Biochemist: The target is the sulfhydryl light chain from Autobranchia: MGNKGSKLHPKTIRELQRHLGSELTDADIKIWYDDYQESLSKGQSQLTKRDFIEVYDKLFSGDAREFAEHVFRTFDVDGNGSVDFQEFAAGLFVSSSQDTDKKLDWAFRVYDINGDGYITKNEMAQIIRSICNMTISKVESEEDVINELFSSMDVNNDQRISREEFIQGALRNDFVVKLLQPDPDS

The starting binder is this nanobody, numbered sequentially like the target: QVQLVESGGGPVEAGGSLRLSCAASGRTFDFYIMAWFRQAPGKEREFLSVLRWDNGRTSIADSVKGRFTMSRDPAKITVYLQMNGLKPEDTAVYYCAASRKKLHFLAYLYSAYADWGQGTQVTVSS

Structural biologist: Every structure and outcome here comes from computation, and none from measurement.

Biochemist: If the binder carried Tyr108Trp, would its predicted binding get stronger?

Structural biologist: No, it would weaken sharply. Tyr108, in CDR3, rests against the target's Leu92, Ser95 and Ser96, while the variant has no reliable placement. Tryptophan may be too broad for this helical surface.

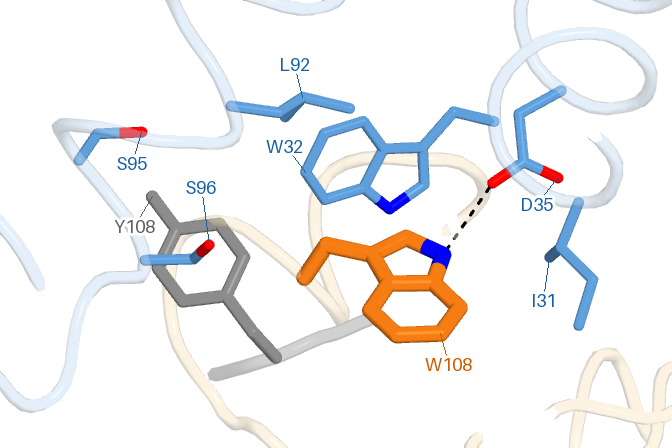
Tyr108Trp near target Leu92, Ser95 and Ser96, with the old side chain gray, the new one orange and target residues blue. Each close-up shows one of several predicted models, with close polar atoms joined by dashes; the text follows the consensus of the predictions, so the two can differ.

Biochemist: My colleague expects Arg52Phe to bind more poorly than the parent sequence. Is that true?

Structural biologist: Yes, predicted binding is far poorer. Arg52, in CDR2, lies against the target's Ile31 and Asp34 and forms salt bridges with Asp34, Asp35 and Glu38. The model cannot confidently dock the variant, probably because a neutral ring leaves those acids without a partner.

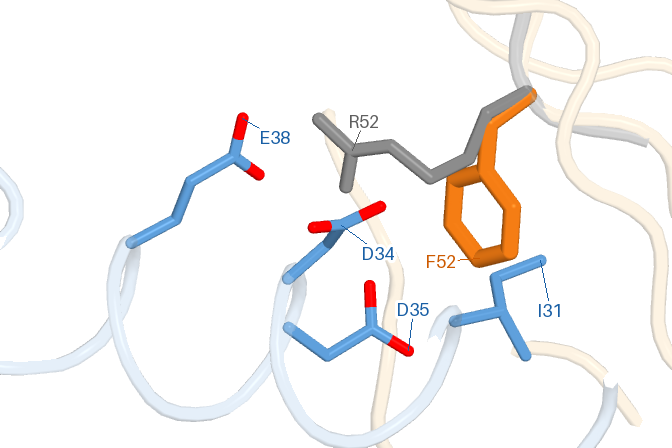
Arg52Phe overlaid on the parent pose, beside target Ile31, Asp34, Asp35 and Glu38.

Biochemist: Do Arg52Gly and Asn55Asp together weaken or strengthen binding?

Structural biologist: They greatly weaken predicted binding, leaving no dependable pose. Arg52's salt bridges go, and CDR2's Asn55, which hydrogen-bonds to the target's Asp34, becomes an acid itself. Both substitutions plausibly clash with this patch's need for positive charge, but their effects cannot be separated.

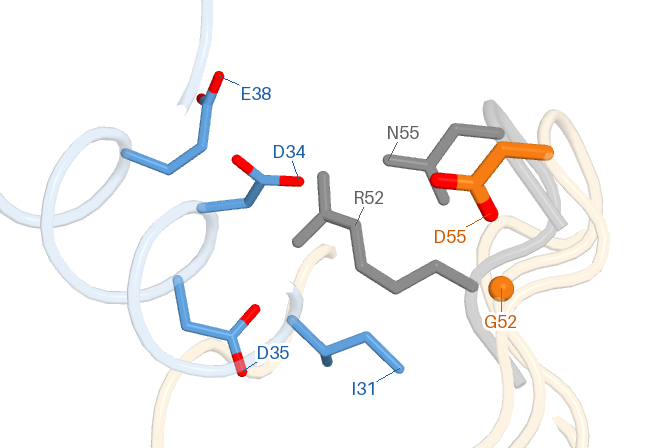
Arg52Gly and Asn55Asp with target Ile31, Asp34, Asp35 and Glu38.

Biochemist: Would Arg57Trp with Phe105Trp make binding stronger?

Structural biologist: No, it is predicted to be much weaker. Arg57, in CDR2, touches the target's Lys30 and Ile31 and pairs with Asp34. Phe105, in CDR3, sits among the target's Phe52, Val55, Tyr56, Phe88 and Leu92. The variant's placement is uncertain. Tryptophan might overfill that hydrophobic pocket, though either substitution could be responsible.

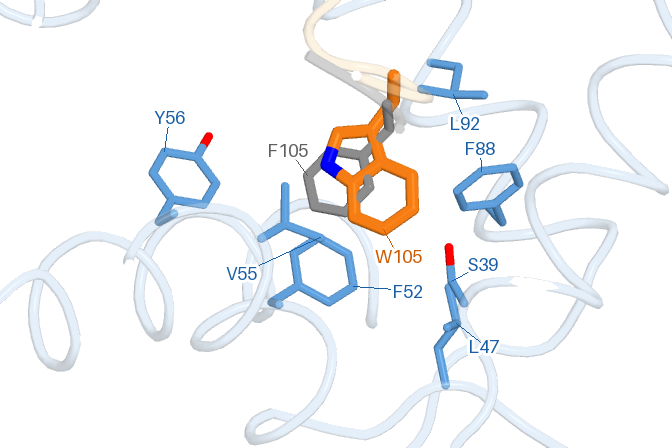
Phe105Trp among target Phe52, Val55, Tyr56, Phe88 and Leu92.

Biochemist: Is my colleague right that Ser59Met binds more poorly?

Structural biologist: Yes, by a wide margin in the prediction. The binder's Ser59, in CDR2, hydrogen-bonds to the target's Asp28. Methionine is longer and lacks the hydroxyl, which may explain why no convincing complex emerges.

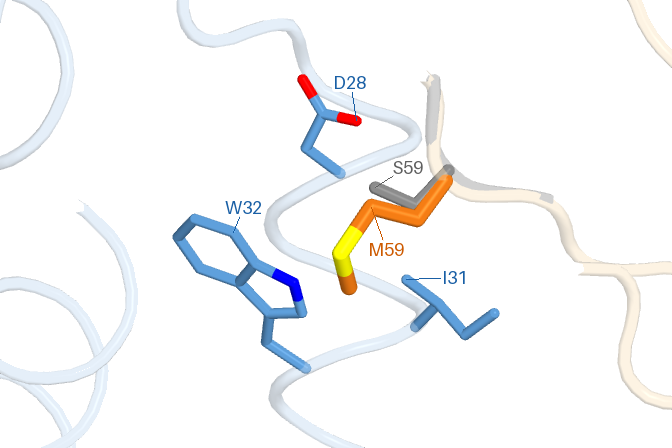
Ser59Met overlaid on the parent pose, near target Asp28, Ile31 and Trp32.

Biochemist: Does Ser59Tyr weaken or strengthen binding?

Structural biologist: It weakens predicted binding severely, again without a trustworthy pose. Tyrosine has a hydroxyl, but holds it much farther out than the serine that meets the target's Asp28, so size probably matters too.

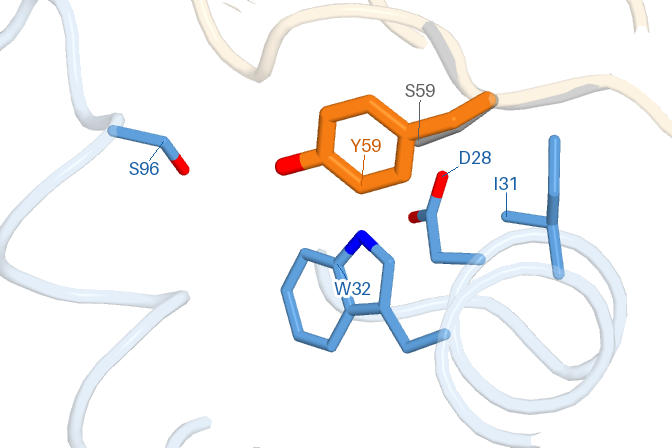
Ser59Tyr overlaid on the parent pose, near target Asp28, Ile31, Trp32 and Ser96.

Biochemist: With Asn55Leu, would the binder hold on more strongly?

Structural biologist: No, its predicted hold is far weaker, and its position unresolved. Leucine replaces the amide that meets the target's Asp34. A hydrophobic group may suit that spot or the CDR2 loop poorly, but one contact hardly explains so large a drop.

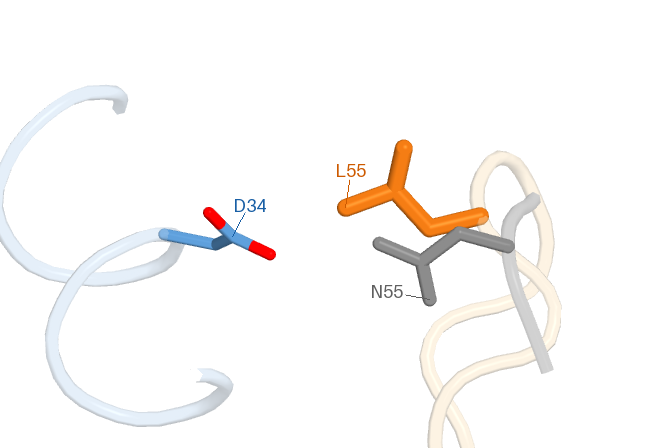
Asn55Leu beside target Asp34.

Biochemist: My colleague thinks Tyr108Asn with Leu109Phe binds worse. What is your opinion?

Structural biologist: The prediction agrees: much worse, with no reliable docking. Asparagine removes the ring lying on the target's Leu92, Ser95 and Ser96, while phenylalanine enlarges the neighboring CDR3 residue, which touches the target's Gln181. Lost packing or crowding could each contribute.

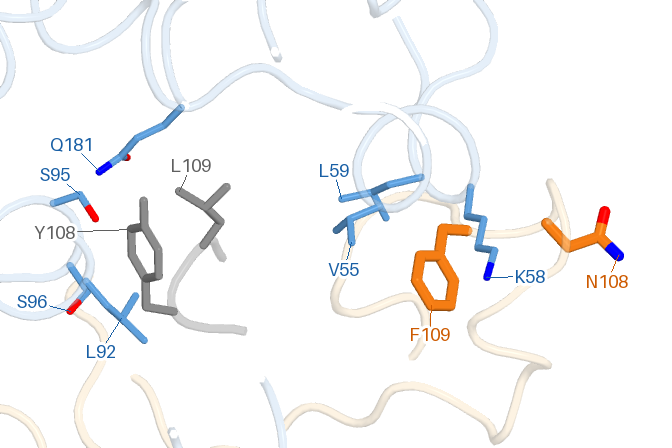
Tyr108Asn and Leu109Phe overlaid on the parent pose, with target Leu92, Ser95, Ser96 and Gln181.

Biochemist: Does Ala112Leu weaken or strengthen the interaction?

Structural biologist: It weakens it greatly in the model. Ala112, in CDR3, sits against the target's Leu59, and the variant finds no settled position. The contact is hydrophobic, but there may be room for little more than a methyl group.

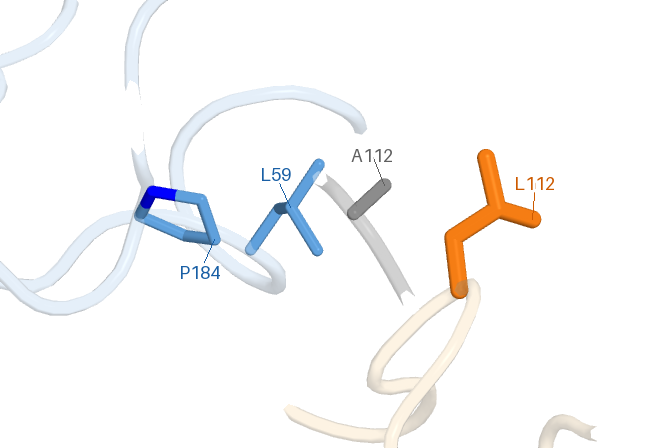
Ala112Leu overlaid on the parent pose, near target Leu59 and Pro184.

Biochemist: If the binder carried Leu103Trp, would binding get stronger?

Structural biologist: No, predicted binding falls steeply. Leu103, in CDR3, only grazes the target's Val55 and Leu59, yet the variant cannot be placed confidently. Such light contacts do not explain that; perhaps the large ring disturbs the loop.

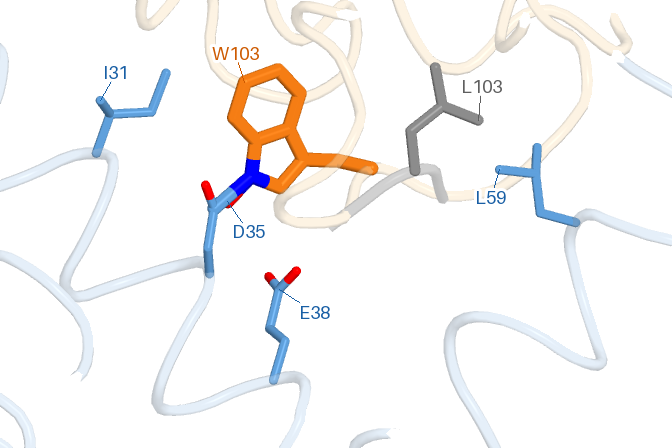
Leu103Trp with target Ile31, Asp35, Glu38 and Leu59.

Biochemist: Is Ser59Glu a poorer binder, as my colleague suspects?

Structural biologist: Yes, it is predicted to be far poorer, with no credible pose. It replaces the hydrogen bond donor facing the target's Asp28 with a longer, negative side chain. Like methionine and tyrosine, it may not fit, and repulsion probably adds to that.

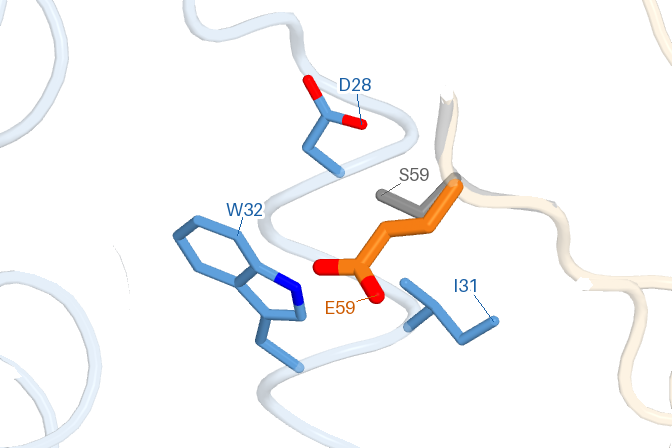
Ser59Glu overlaid on the parent pose, near target Asp28, Ile31 and Trp32.

Biochemist: Does Arg52Lys weaken or strengthen binding?

Structural biologist: It strengthens predicted binding, and this variant becomes the parent sequence. Lysine keeps the packing on the target's Ile31 and Asp34 and the salt bridges to Asp35 and Glu38. The bridge to Asp34 goes, as does the binder's Arg57 contact with target Lys30. Keeping the charge probably preserves the pose, but the contacts do not explain the gain.

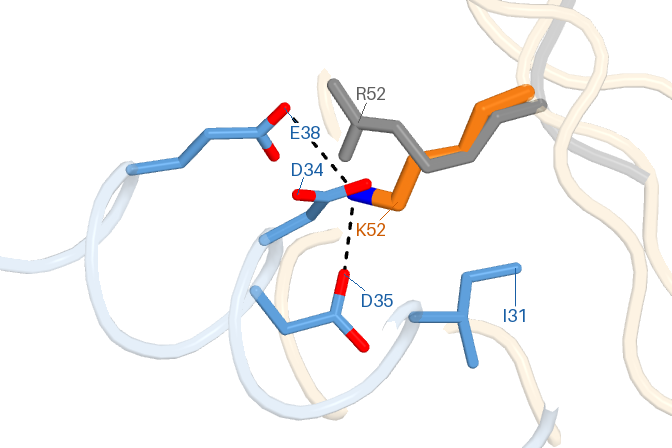
Arg52Lys with target Ile31, Asp34, Asp35 and Glu38.

Biochemist: Would adding Tyr110Val and Ser111Ala in CDR3 make binding stronger?

Structural biologist: Yes, the model says so, and both are carried forward. Tyr110 only brushes the target's Gln181, whereas valine lies against Asp183. Ser111 touches the target's Asp183 and hydrogen-bonds to the Pro182 backbone, whereas alanine nestles against Phe60 and Pro184.

The binder's framework Arg45 also gains salt bridges to the target's Asp183 and Asp185, although framework Glu44 comes near the like-charged Asp183. The smaller pair may let the target's tail settle better, but this trial cannot divide the credit.

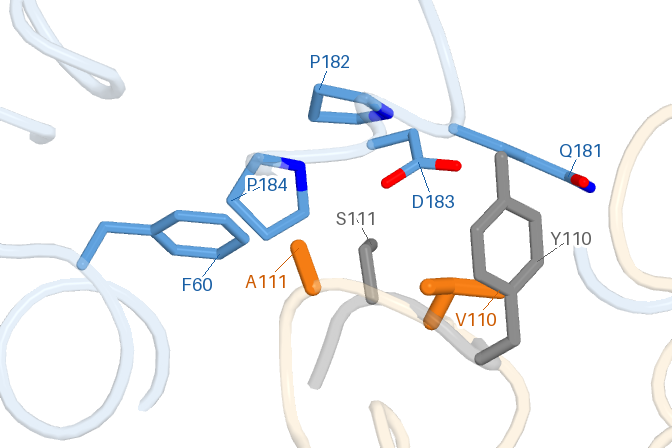
Tyr110Val and Ser111Ala with target Phe60 and Gln181 through Pro184.

Biochemist: My colleague expects Arg57Met to bind more poorly than this parent sequence. Do you agree?

Structural biologist: No, it is predicted to bind more strongly, and it is kept. In the parent sequence, Arg57 again touches the target's Lys30, besides Ile31 and its salt-bridge partner Asp34. Methionine retains the packing on Ile31 and Asp34, and the binder's Lys52 takes over the salt bridge.

The binder's Asn55 loses its hydrogen bond to Asp34, so that bond appears dispensable, and Tyr108 loses a contact with target Gln181. A flexible neutral chain may cover Ile31 without bringing positive charge near Lys30.

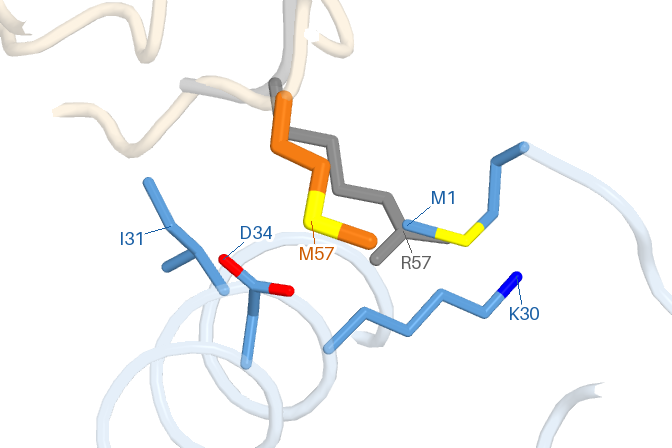
Arg57Met with target Lys30, Ile31 and Asp34.

Biochemist: Does the reversion Val110Tyr weaken or strengthen binding?

Structural biologist: It weakens predicted binding, so valine stays. Val110 now only skims the target's Asp183, and tyrosine makes no lasting contact. The binder's Arg45 loses both salt bridges to the tail, which apparently outweighs easing a repulsion between binder Asp62 and target Asp28. Valine probably helps indirectly, by leaving room for those bridges.

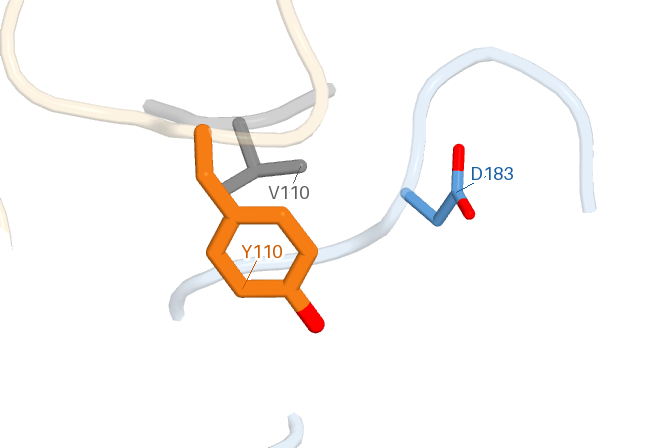
Val110Tyr beside target Asp183.

Biochemist: If the binder carried Asn55Ile and Ala111Trp, would binding get stronger?

Structural biologist: No, it is predicted to weaken drastically, with no dependable complex. Asn55 has only a slight contact with the target's Asp34, while Ala111 fits against Phe60 and Pro184. Tryptophan may crowd that site, but leucine at binder position 55 also fares badly, so isoleucine is equally suspect.

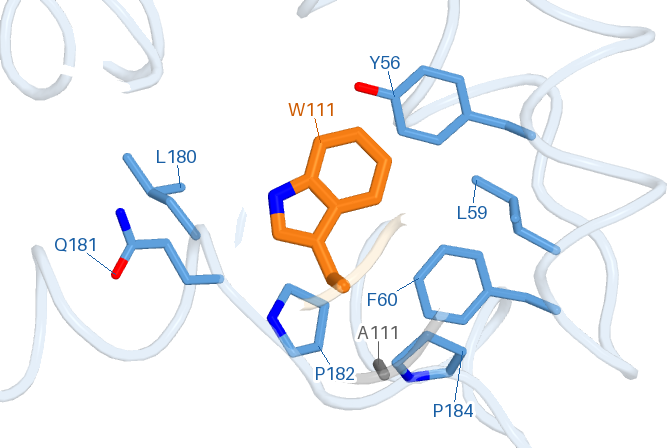
Ala111Trp near target Leu59, Phe60, Pro182 and Pro184.

Biochemist: Is my colleague right that Leu103Gln binds more poorly?

Structural biologist: No, predicted binding is comparable, and the parent sequence stays. Leu103 now rests on the target's Leu59, while glutamine just grazes Val55 and Lys58. The binder's Phe105 gains contact with target Ser39 as His104 loses its hydrogen bond there. Binder Lys52 loses its bridge to Glu38, and binder Asp62 is no longer close to the like-charged Glu23. Position 103 seems to tolerate a polar residue of moderate size.

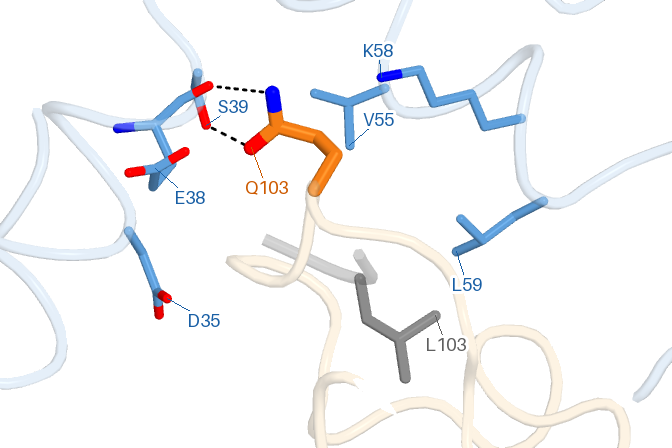
Leu103Gln with target Val55, Lys58 and Leu59.

Biochemist: Do Lys102His and Leu106Pro in CDR3 weaken or strengthen binding?

Structural biologist: They weaken predicted binding greatly, and the binder docks differently. Lys102 lightly touches the target's Glu38, and Leu106 lies on Val55, Tyr56 and Leu59. In the new pose, histidine meets the target's Pro184 and proline meets Trp32. Proline may distort the loop and forfeit leucine's packing, though neither substitution is tested alone.

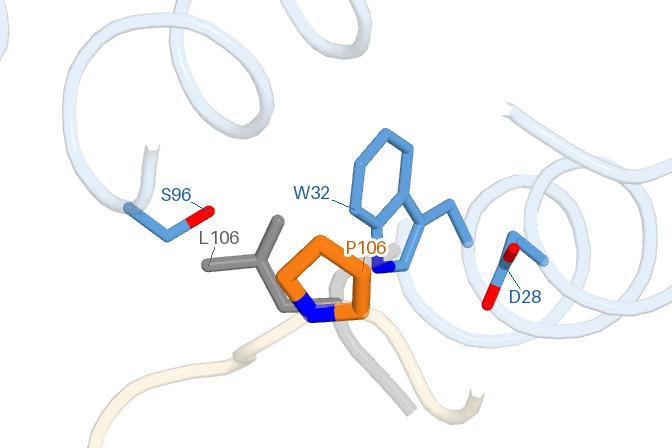
Leu106Pro, with the old binder overlaid on the new pose, near target Asp28, Trp32 and Ser96.

Biochemist: Which design is best overall?

Structural biologist: The one with Arg52Lys, Arg57Met, Tyr110Val and Ser111Ala, which has a confidently modeled interface and far better predicted binding than the start: QVQLVESGGGPVEAGGSLRLSCAASGRTFDFYIMAWFRQAPGKEREFLSVLKWDNGMTSIADSVKGRFTMSRDPAKITVYLQMNGLKPEDTAVYYCAASRKKLHFLAYLVAAYADWGQGTQVTVSS

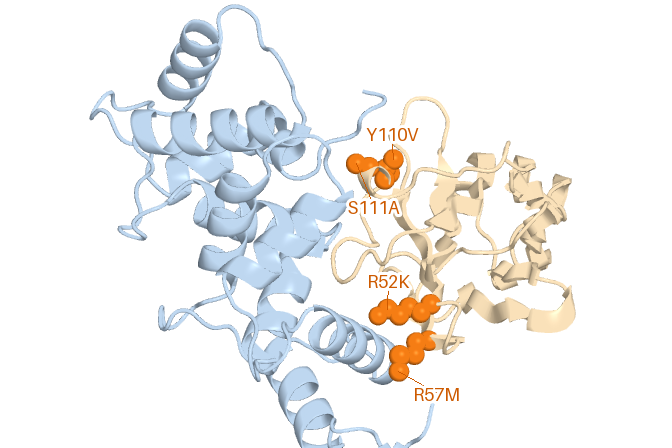
The final complex, with the target pale blue, the binder pale orange and the substituted side chains as orange spheres.

Biochemist: What does this target want from a binder?

Structural biologist: The predictions favor a hydrophobic CDR3 core, with Phe105 and Leu106 against the target's pocket around Val55 and Tyr56, Tyr108 on Leu92 and Ser95, and His104 beside them at Ser39. In CDR2, they favor positive Lys52 facing the target's Asp34, Asp35 and Glu38, neutral Met57 on Ile31, and small, polar Ser59 at Asp28, which framework Lys65 also engages. Near the target's tail, they favor compact Val110 and Ala111, with Arg45 reaching Asp183 and Asp185.

They disfavor losing the charge at binder position 52, putting leucine at 55, and adding bulk at 59, 103, 108, 110 or 112. Tryptophan at 57, 105 or 111 and proline at 106 also warrant caution, though each appears only alongside another substitution.